# Mutating an antibody against a Rhodococcus DRTGG domain-containing protein

The surface we are looking at is a short loop and the helices on either side of it, on a DRTGG domain-containing protein from Rhodococcus. It is acidic at one end, largely nonpolar in the middle, and polar again at the other end.

Here is the target: MTISAEVNCVETASRTRRVLFVGRPGAGTELTRWVALRQWASDRGIESITECEGDVVCAIATEDVLDGLCSPSDAMAMQLARARGVPCVGVRDAHVLQDAI

And here is our starting binder, an antibody Fv: VH: DVQLQESGPSLVKPSQTLSLTCSVTGDFAQYLAVSWIRKFPGNRLEYMGYVRLSGKTGYNPSLKSRISITRDTSKNQYYLDLNSVTTEDTATYYCANAMLDYWGQGTLVTVSA VL: DIVLTQSPATLSVTPGNSVSLSCRASQSVGNKLHWYQQKSHESPRLLIKAASTRISGIPSRFSGSGSGTDFTLSINSVETEDFGMYFCQQDYTENPTFGGGTKLEIK

The predicted pose of the binder on its target:
Amino acid sequence: MTISAEVNCVETASRTRRVLFVGRPGAGTELTRWVALRQWASDRGIESITECEGDVVCAIATEDVLDGLCSPSDAMAMQLARARGVPCVGVRDAHVLQDAI
Amino acid sequence: DVQLQESGPSLVKPSQTLSLTCSVTGDFAQYLAVSWIRKFPGNRLEYMGYVRLSGKTGYNPSLKSRISITRDTSKNQYYLDLNSVTTEDTATYYCANAMLDYWGQGTLVTVSA
Amino acid sequence: DIVLTQSPATLSVTPGNSVSLSCRASQSVGNKLHWYQQKSHESPRLLIKAASTRISGIPSRFSGSGSGTDFTLSINSVETEDFGMYFCQQDYTENPTFGGGTKLEIK
């Protein structure tokens, strides 16, 4: 059986969704939102990860990462997320993905 | 891994514009912003400036009137232009990622009449 | 600009002995002070970030300490491959600056 361009997944209850967090938040509002996002994920059984592995449903990056002021490991995480088609937003815009997940 | 490599002329005459290119290669090169740094004879290092992925720049105030750093996203190339050079601009020029942990090999530029 | 003053300018050491290199900032930079090594004909290599965090792959004989204005890079039991220039660098402000360097040479 071939799973072609169709997205006809057999969903299992055991599949843990993951959110990738990339970068180090700045002080103030970004840090506050970052912490709240991690708590939001935890409250819903969504695993917060730093390496793009497993069932990653979105990536949340700091403004510095989005603008290239980041470590090579952060850049690698962004590349891998892009290669896997994982949507990525900044910390301040993460509410858009929260509504879709 | 990421590799950075500087290229451009090794000799520039006074009053001309020094123009260098940094080529960034590697699997995640498109996600790294770039800075330029130079090393004068006598081992003094000077941060020159950066350009971020958005095109936002920041320049060393001592160079601000004559420096321009730009980016070509389609080629992963970064450009340094330094106008109105003098012999005091003779240095080895490096590009590096914005966090300054990956550096190119450097290129010596001599400013001489 | 924040001036970083490194001392001594030259440090002669017999391999196996330990050394400390000083970097003093003209104003507080918090922990935004980083250490680089540059050997002849090579590019700078980041050793220590944020005053004390050793970069992956850097030997454990290198360590950094200090905060604010006074910082130290320590090398326990210097090895022959350690000789070269050492620079401190701050990025507390939008205009990063480097120290004048310390040359570590064989005694």
């Amino acid at each position: 059986m071939t799973i072609s361009a169709e997205v006809n997944c057999v969903e299992t209850a055991s599949r843990t969704r993951r959110v990738l967090f990339v970068g180090r938040p700045g002080a103030g509002t970004e840090l506050t939102r970052w912490v709240a996002l991690r708590q939001w994920a935890s409250d819903r059984g969504i695993e917060s990860i730093t390496e793009c592995e497993g069932d990653v449903v979105c990536a949340i990056a700091t403004e510095d990462v989005l603008d290239g002021l980041c470590s090579p490991s952060d850049a690698m995480a962004m590349q891998l997320a892009r290669a896997r088609g994982v949507p990525c937003v900044g910390v301040r815009d993460a509410h858009v993905l929260q509504d879709a997940i | 891994d990421v590799q950075l490599q500087e290229s451009g002329p090794s000799l520039v005459k006074p009053s001309q514009t020094l123009s260098l290119t940094c080529s960034v290669t590697g699997d995640f090169a498109q996600y790294l912003a770039v800075s330029w740094i130079r090393k004068f004879p006598g081992n003094r290092l000077e941060y020159m400036g950066y350009v971020r992925l958005s095109g936002k720049t920041g320049y060393n105030p001592s160079l601000k009137s004559r420096i321009s750093i730009t980016r070509d996203t389609s080629k992963n190339q970064y450009y340094l232009d330094l106008n109105s050079v003098t012999t005091e601009d003779t240095a080895t020029y490096y590009c590096a990622n914005a966090m300054l942990d990956y550096w190119g090999q450097g290129t010596l530029v001599t400013v001489s009449a | 600009d924040i001036v970083l003053t490194q001392s001594p300018a030259t440090l002669s050491v017999t391999p196996g002995n330990s050394v400390s290199l000083s970097c003093r900032a003209s104003q507080s930079v918090g922990n935004k002070l980083h250490w680089y090594q540059q050997k002849s004909h090579e590019s700078p290599r980041l050793l220590i970030k944020a005053a004390s965090t050793r970069i992956s792959g850097i030997p454990s004989r290198f360590s950094g300490s200090g905060s604010g204005t006074d910082f130290t890079l320590s090398i326990n039991s210097v090895e022959t491959e350690d000789f070269g220039m050492y620079f401190c660098q701050q990025d507390y402000t939008e205009n990063p600056t480097f120290g004048g360097g310390t040359k570590l040479e064989i005694k």

Every structure and change in binding here is a computed prediction, not an experimental observation. Numbering runs sequentially along each chain, and each round mutates the incumbent, the best design so far.

## Round 1: heavy-chain Q30Y and Y31L

With Q30Y and Y31L in CDR-H1, the antibody is far less likely to bind, by the model. Originally, heavy-chain Gln30 hydrogen-bonds to target Gln79, while heavy-chain Tyr31 lies against target Ala75, Met78, Gln79 and Arg82. The mutant cannot be placed reliably, so we cannot inspect its contacts or assign blame.

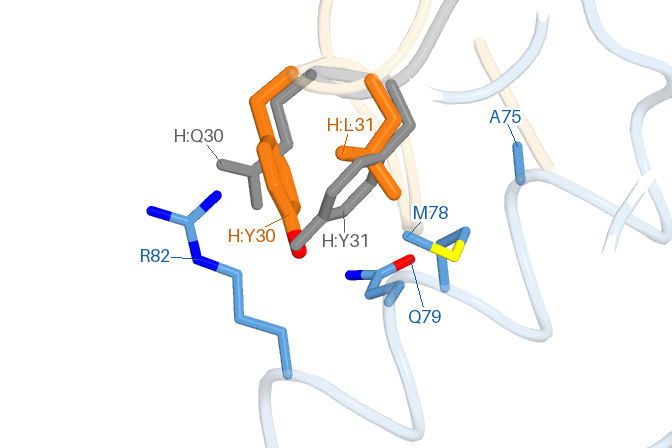
Heavy-chain Q30Y and Y31L beside target Ala75, Met78, Gln79 and Arg82, with old side chains gray, new ones orange and the target blue. Throughout, dashed lines are the polar contacts of just the one model drawn; only those that persist from model to model count as bonds in the text.

## Round 2: light-chain T53S and P96V

Together, T53S in CDR-L2 and P96V in CDR-L3 are predicted to be helpful. Neither position touches the target consistently, before or after, so the contacts offer no explanation. Both mutations join the incumbent.

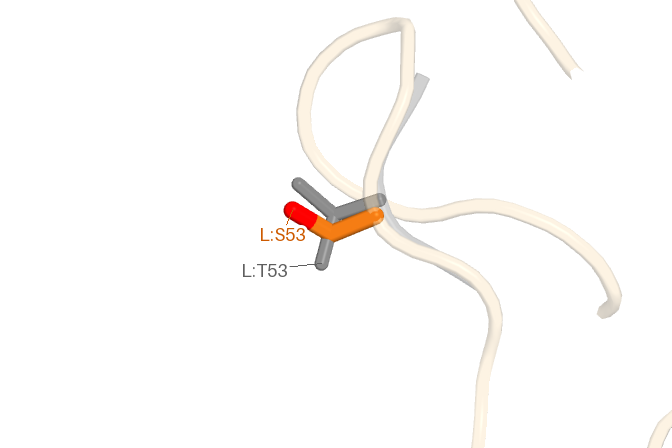
Light-chain T53S, with no target residue near enough to draw.

## Round 3: heavy-chain L53I

L53I in CDR-H2 is predicted to be very harmful. The leucine hydrogen-bonds through its backbone to target Asp67 and rests against target Asp67 and Gly68. The mutant has no dependable placement. Isoleucine branches closer to the backbone and may disturb that bonding geometry.

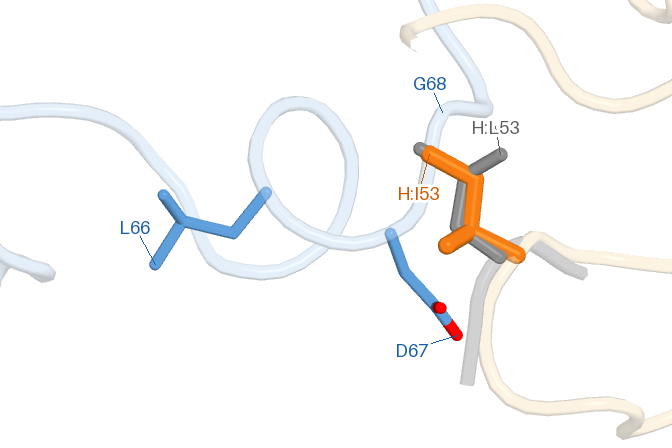
Heavy-chain L53I beside target Leu66, Asp67 and Gly68.

## Round 4: heavy-chain Q30D and L32F

Combine Q30D with L32F, and the antibody is predicted to bind more weakly. Heavy-chain Gln30, now hydrogen-bonded to target Gln79 and Arg82, gives way to an aspartate that forms a salt bridge with that arginine. The phenylalanine keeps the leucine's contact with target Ala75 and adds target Cys70.

Heavy-chain Tyr31 also gains a hydrogen bond to target Arg82, but heavy-chain Met99 leaves target Leu69. Notice that new contacts need not add up to a better design.

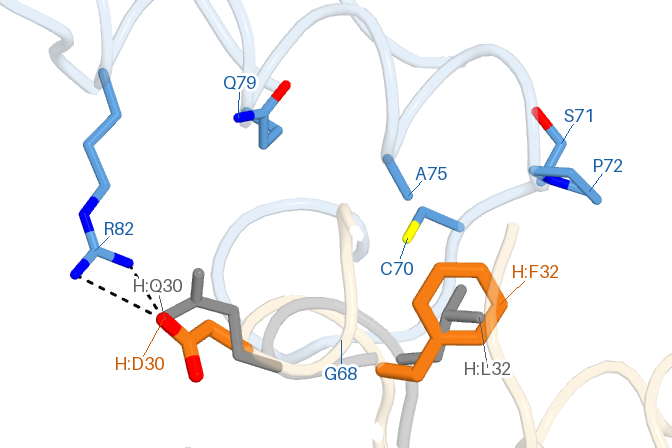
Heavy-chain Q30D and L32F near target Cys70, Ala75, Gln79 and Arg82.

## Round 5: heavy-chain Q30E

Q30E makes the antibody more likely to bind, by the model. The glutamine's hydrogen bonds to target Gln79 and Arg82 disappear, and the glutamate finds no stable partner here. Elsewhere, heavy-chain Arg52 gains a salt bridge to target Asp67. A negative charge near target Arg82 may also help. We carry Q30E forward.

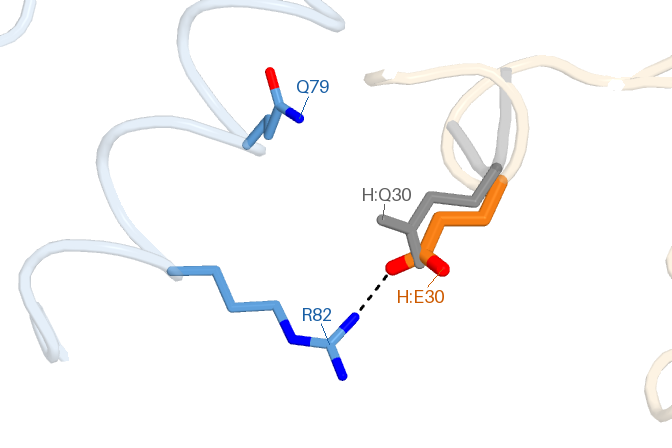
Heavy-chain Q30E beside target Gln79 and Arg82.

## Round 6: heavy-chain E30Y and R52N

The pair E30Y and R52N is predicted to be very harmful. In the incumbent, heavy-chain Arg52 in CDR-H2 forms salt bridges with target Asp64 and Asp67 and leans on target Leu69. Asparagine lacks that reach and charge, a plausible cost, but the glutamate changes too, and no reliable complex emerges.

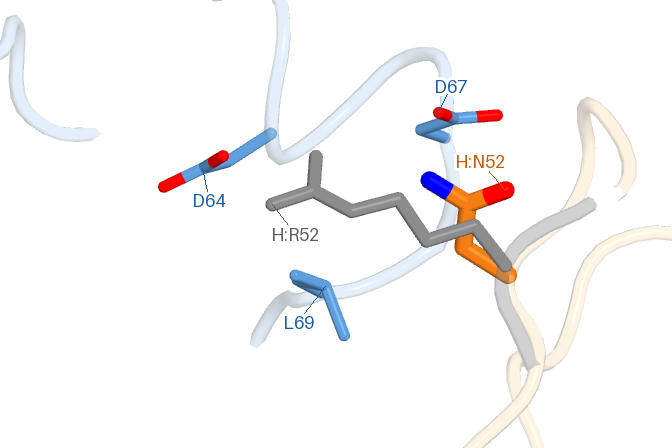
Heavy-chain R52N, overlaid on the earlier design's pose, with target Asp64, Asp67 and Leu69.

## Round 7: heavy-chain E30G and R52Y

With E30G and R52Y, the design is predicted to bind far more weakly. Tyrosine offers bulk but cannot replace the arginine's positive charge beside the target's aspartates. Again the mutant's placement is uncertain, and either mutation could be responsible.

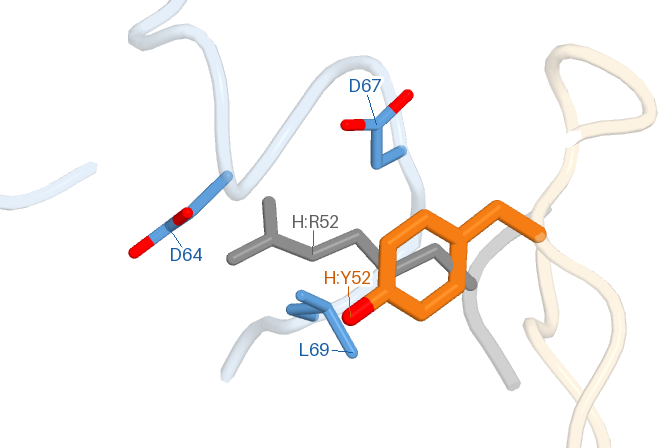
Heavy-chain R52Y beside target Asp64, Asp67 and Leu69.

## Round 8: heavy-chain E30G

E30G alone is predicted to be very harmful. Neither residue holds a steady target contact in this comparison, so contacts do not explain it; perhaps glycine makes CDR-H1 too flexible. This also means we cannot pin the previous result on losing the arginine.

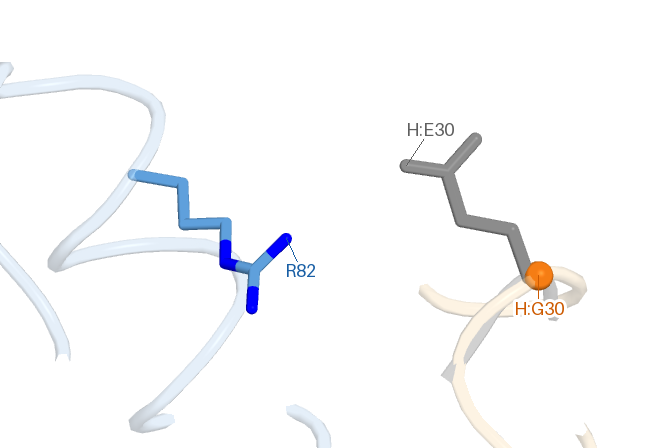
Heavy-chain E30G near target Arg82.

## Round 9: heavy-chain D101Y

D101Y in CDR-H3 is predicted to be harmless, with no real gain, so the incumbent stays. Tyrosine keeps the aspartate's contact with target Pro72 and adds target Ser71, while heavy-chain Arg52 loses its salt bridge to target Asp67. Those effects may cancel, or both may be small.

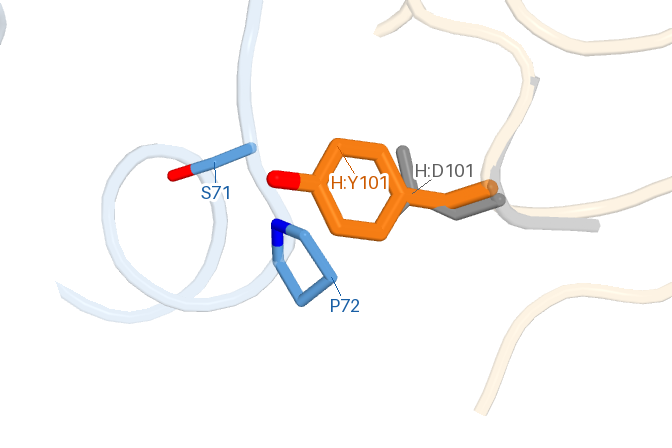
Heavy-chain D101Y beside target Ser71 and Pro72.

## Round 10: heavy-chain F28I and light-chain N95P

With heavy-chain F28I and light-chain N95P, the antibody is predicted to bind more tightly. In CDR-H1, isoleucine retains the phenylalanine's nonpolar partners, target Pro72, Ala75 and Met76, and drops the polar target Gln79. The CDR-L3 position has no lasting target contact either way, though proline might stiffen that loop. We cannot divide the credit, and both enter the incumbent.

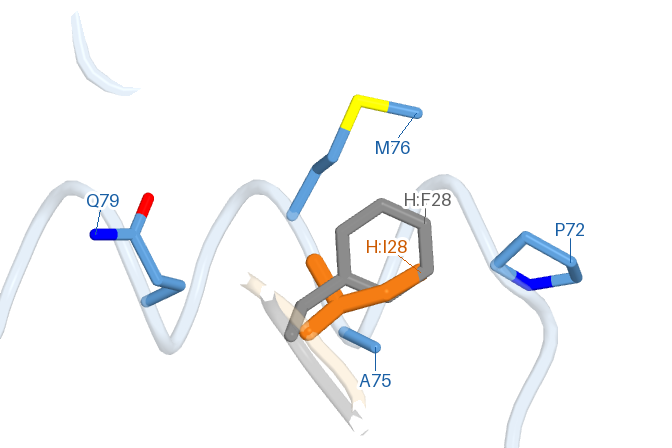
Heavy-chain F28I beside target Pro72, Ala75, Met76 and Gln79.

## Round 11: heavy-chain L32F and D101I

L32F with D101I leaves the design less likely to bind, by the model. The phenylalanine extends beyond target Ala75 to target Cys70 and Pro72, and the new isoleucine touches that proline as the aspartate does. However, heavy-chain Ile28 loses target Pro72, and heavy-chain Arg52 loses its salt bridges. The larger ring may shift its neighbours, although we never see it alone.

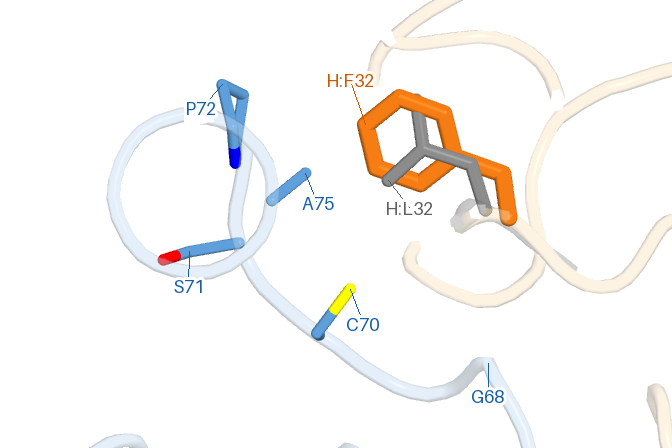
Heavy-chain L32F near target Cys70, Pro72 and Ala75.

## Round 12: heavy-chain R52F and L53F

R52F and L53F together are predicted to be very harmful. They put adjacent aromatic rings where the incumbent offers salt bridges and backbone hydrogen bonds to the target's acidic end. That looks like a chemical mismatch, but there is no trustworthy pose to confirm it.

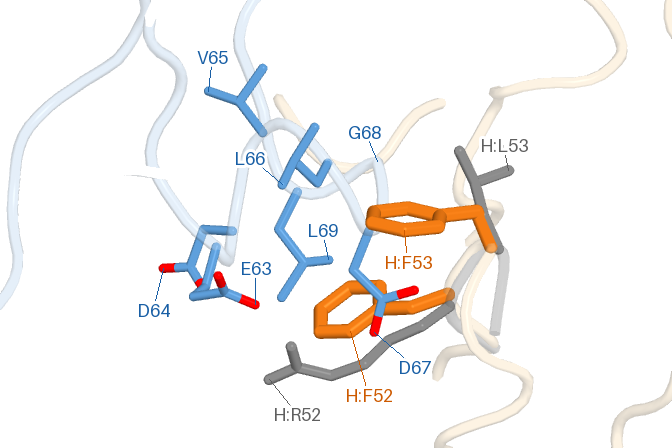
Heavy-chain R52F and L53F, overlaid on the earlier design's pose, along target Glu63 through Leu69.

## Round 13: heavy-chain I28M and Y31L

The design carrying I28M and Y31L is predicted to bind more weakly. Methionine trades target Pro72 for target Gln79, which heavy-chain Asp27 now touches too. The new leucine keeps target Met78 and Gln79 but misses target Ala75 and Arg82, and heavy-chain Leu32 also loses that alanine. Together, the mutations seem to cover this helix less well.

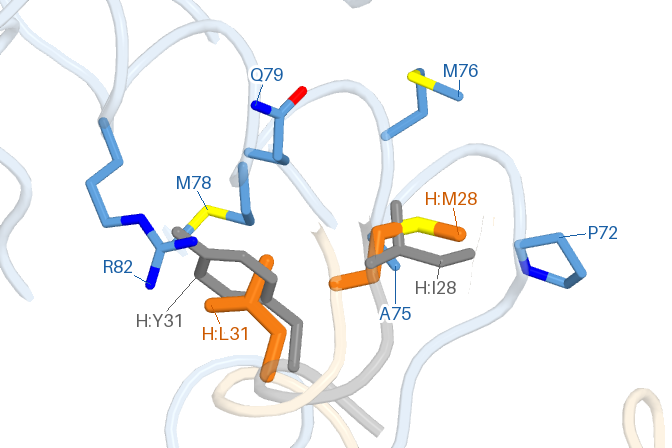
Heavy-chain I28M and Y31L beside target Pro72, Ala75, Met76, Met78, Gln79 and Arg82.

## Round 14: heavy-chain A33G and D101E

By the model, A33G with D101E is far less likely to bind. In CDR-H1, glycine preserves the alanine's backbone hydrogen bond to target Gly68 but loses its packing there. The glutamate still touches target Pro72, while heavy-chain Arg52 loses its salt bridge to target Asp64. Alanine's methyl group may supply both fit and stiffness, though the glutamate could share the blame.

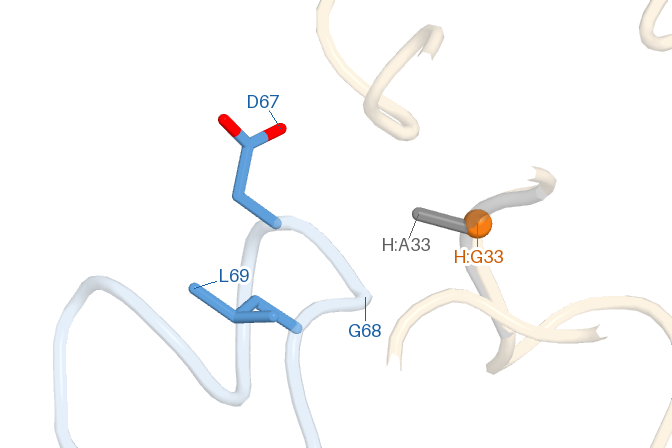
Heavy-chain A33G beside target Asp67, Gly68 and Leu69.

## Round 15: heavy-chain G58Y and M99G

G58Y in CDR-H2 and M99G in CDR-H3 are predicted to be harmless together, but no better, and we keep the incumbent. The methionine's contacts with target Leu69 and Cys70 vanish, and the new tyrosine does not settle on the target. Heavy-chain Tyr50 now meets target Leu69, which may compensate.

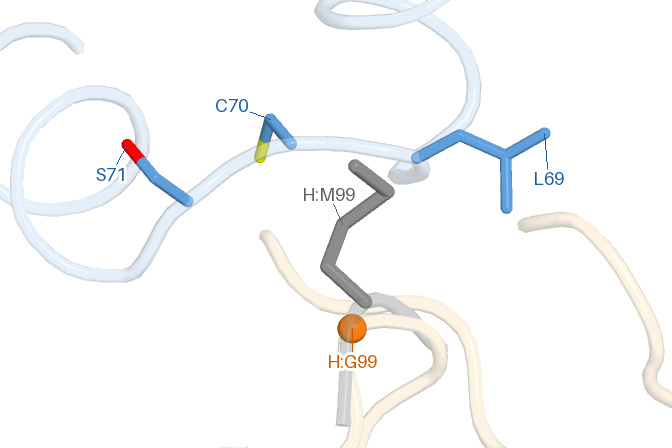
Heavy-chain M99G beside target Leu69, Cys70 and Ser71.

## Round 16: heavy-chain M99I

M99I is predicted to be harmful. Isoleucine keeps target Cys70 but exchanges target Leu69 for the polar target Ser71. This time no other residue steps in, which suggests that covering the target's leucine matters more than having methionine itself.

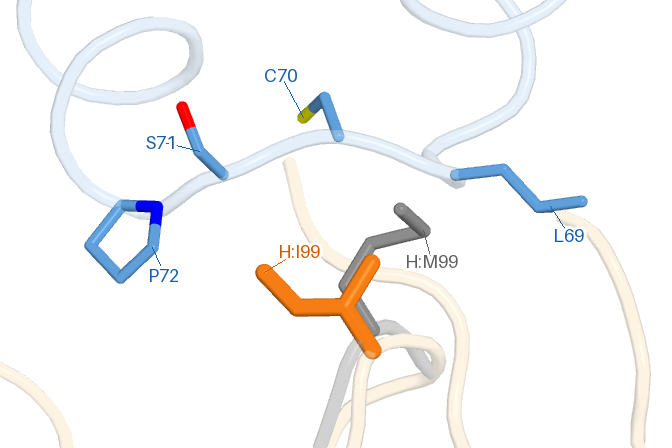
Heavy-chain M99I along target Leu69 through Pro72.

## Round 17: heavy-chain I28V and A98Q

With I28V and A98Q, the antibody is about as likely to bind as before, by the model. The shorter valine retains target Ala75 and Met76 but loses target Pro72. In CDR-H3, glutamine rests against target Leu69, which the alanine only grazes, and heavy-chain Met99 adds target Ser71. Gains may offset the loss, and the incumbent stands.

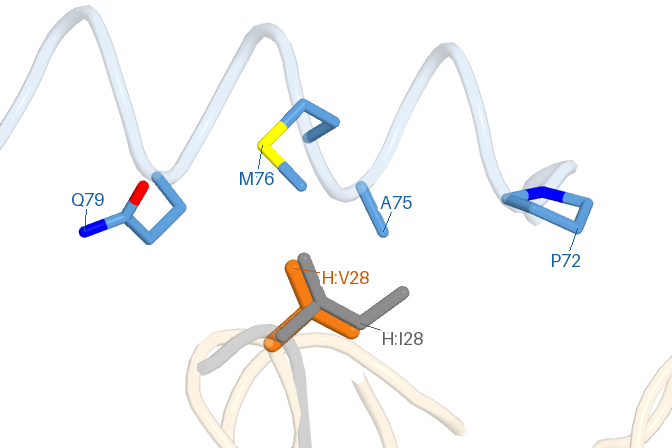
Heavy-chain I28V beside target Pro72, Ala75, Met76 and Gln79.

## Heavy-chain F28I and Q30E with light-chain T53S, N95P and P96V

These mutations make up our best design: VH: DVQLQESGPSLVKPSQTLSLTCSVTGDIAEYLAVSWIRKFPGNRLEYMGYVRLSGKTGYNPSLKSRISITRDTSKNQYYLDLNSVTTEDTATYYCANAMLDYWGQGTLVTVSA VL: DIVLTQSPATLSVTPGNSVSLSCRASQSVGNKLHWYQQKSHESPRLLIKAASSRISGIPSRFSGSGSGTDFTLSINSVETEDFGMYFCQQDYTEPVTFGGGTKLEIK

It is predicted to bind far more tightly than the start, through a confidently modelled interface whose steady contacts all come from the heavy chain. In this complex, heavy-chain Glu30 forms a salt bridge with target Arg82, a contact that is not steady in the earlier comparisons.

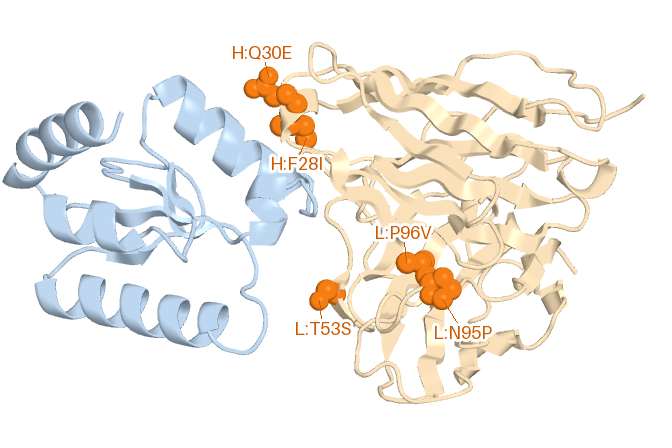
The whole final complex, with the target pale blue, the binder pale orange and side chains changed from the start as orange spheres.

So what does this target want? At its acidic end, the predictions favor keeping the long, positive heavy-chain Arg52, although it is never mutated alone, along with heavy-chain Leu53 and Ser54 for hydrogen bonds to target Asp67. On the loop, they favor the small heavy-chain Ala33 against target Gly68, and nonpolar cover for target Leu69, here from heavy-chain Met99.

Along the following helix, they favor aliphatic heavy-chain Ile28 and Leu32, the broad ring of heavy-chain Tyr31, and acidic heavy-chain Glu30 near target Arg82. Heavy-chain Asp101 and Tyr102 meet target Pro72, and the aspartate can give way to tyrosine.

In the heavy chain, the predictions argue against glycine at 30 and isoleucine at 53 or 99. With less certainty, because these come only in pairs, they also discourage leucine at 31, phenylalanine at 32, glycine at 33 and giving up the charge at 52.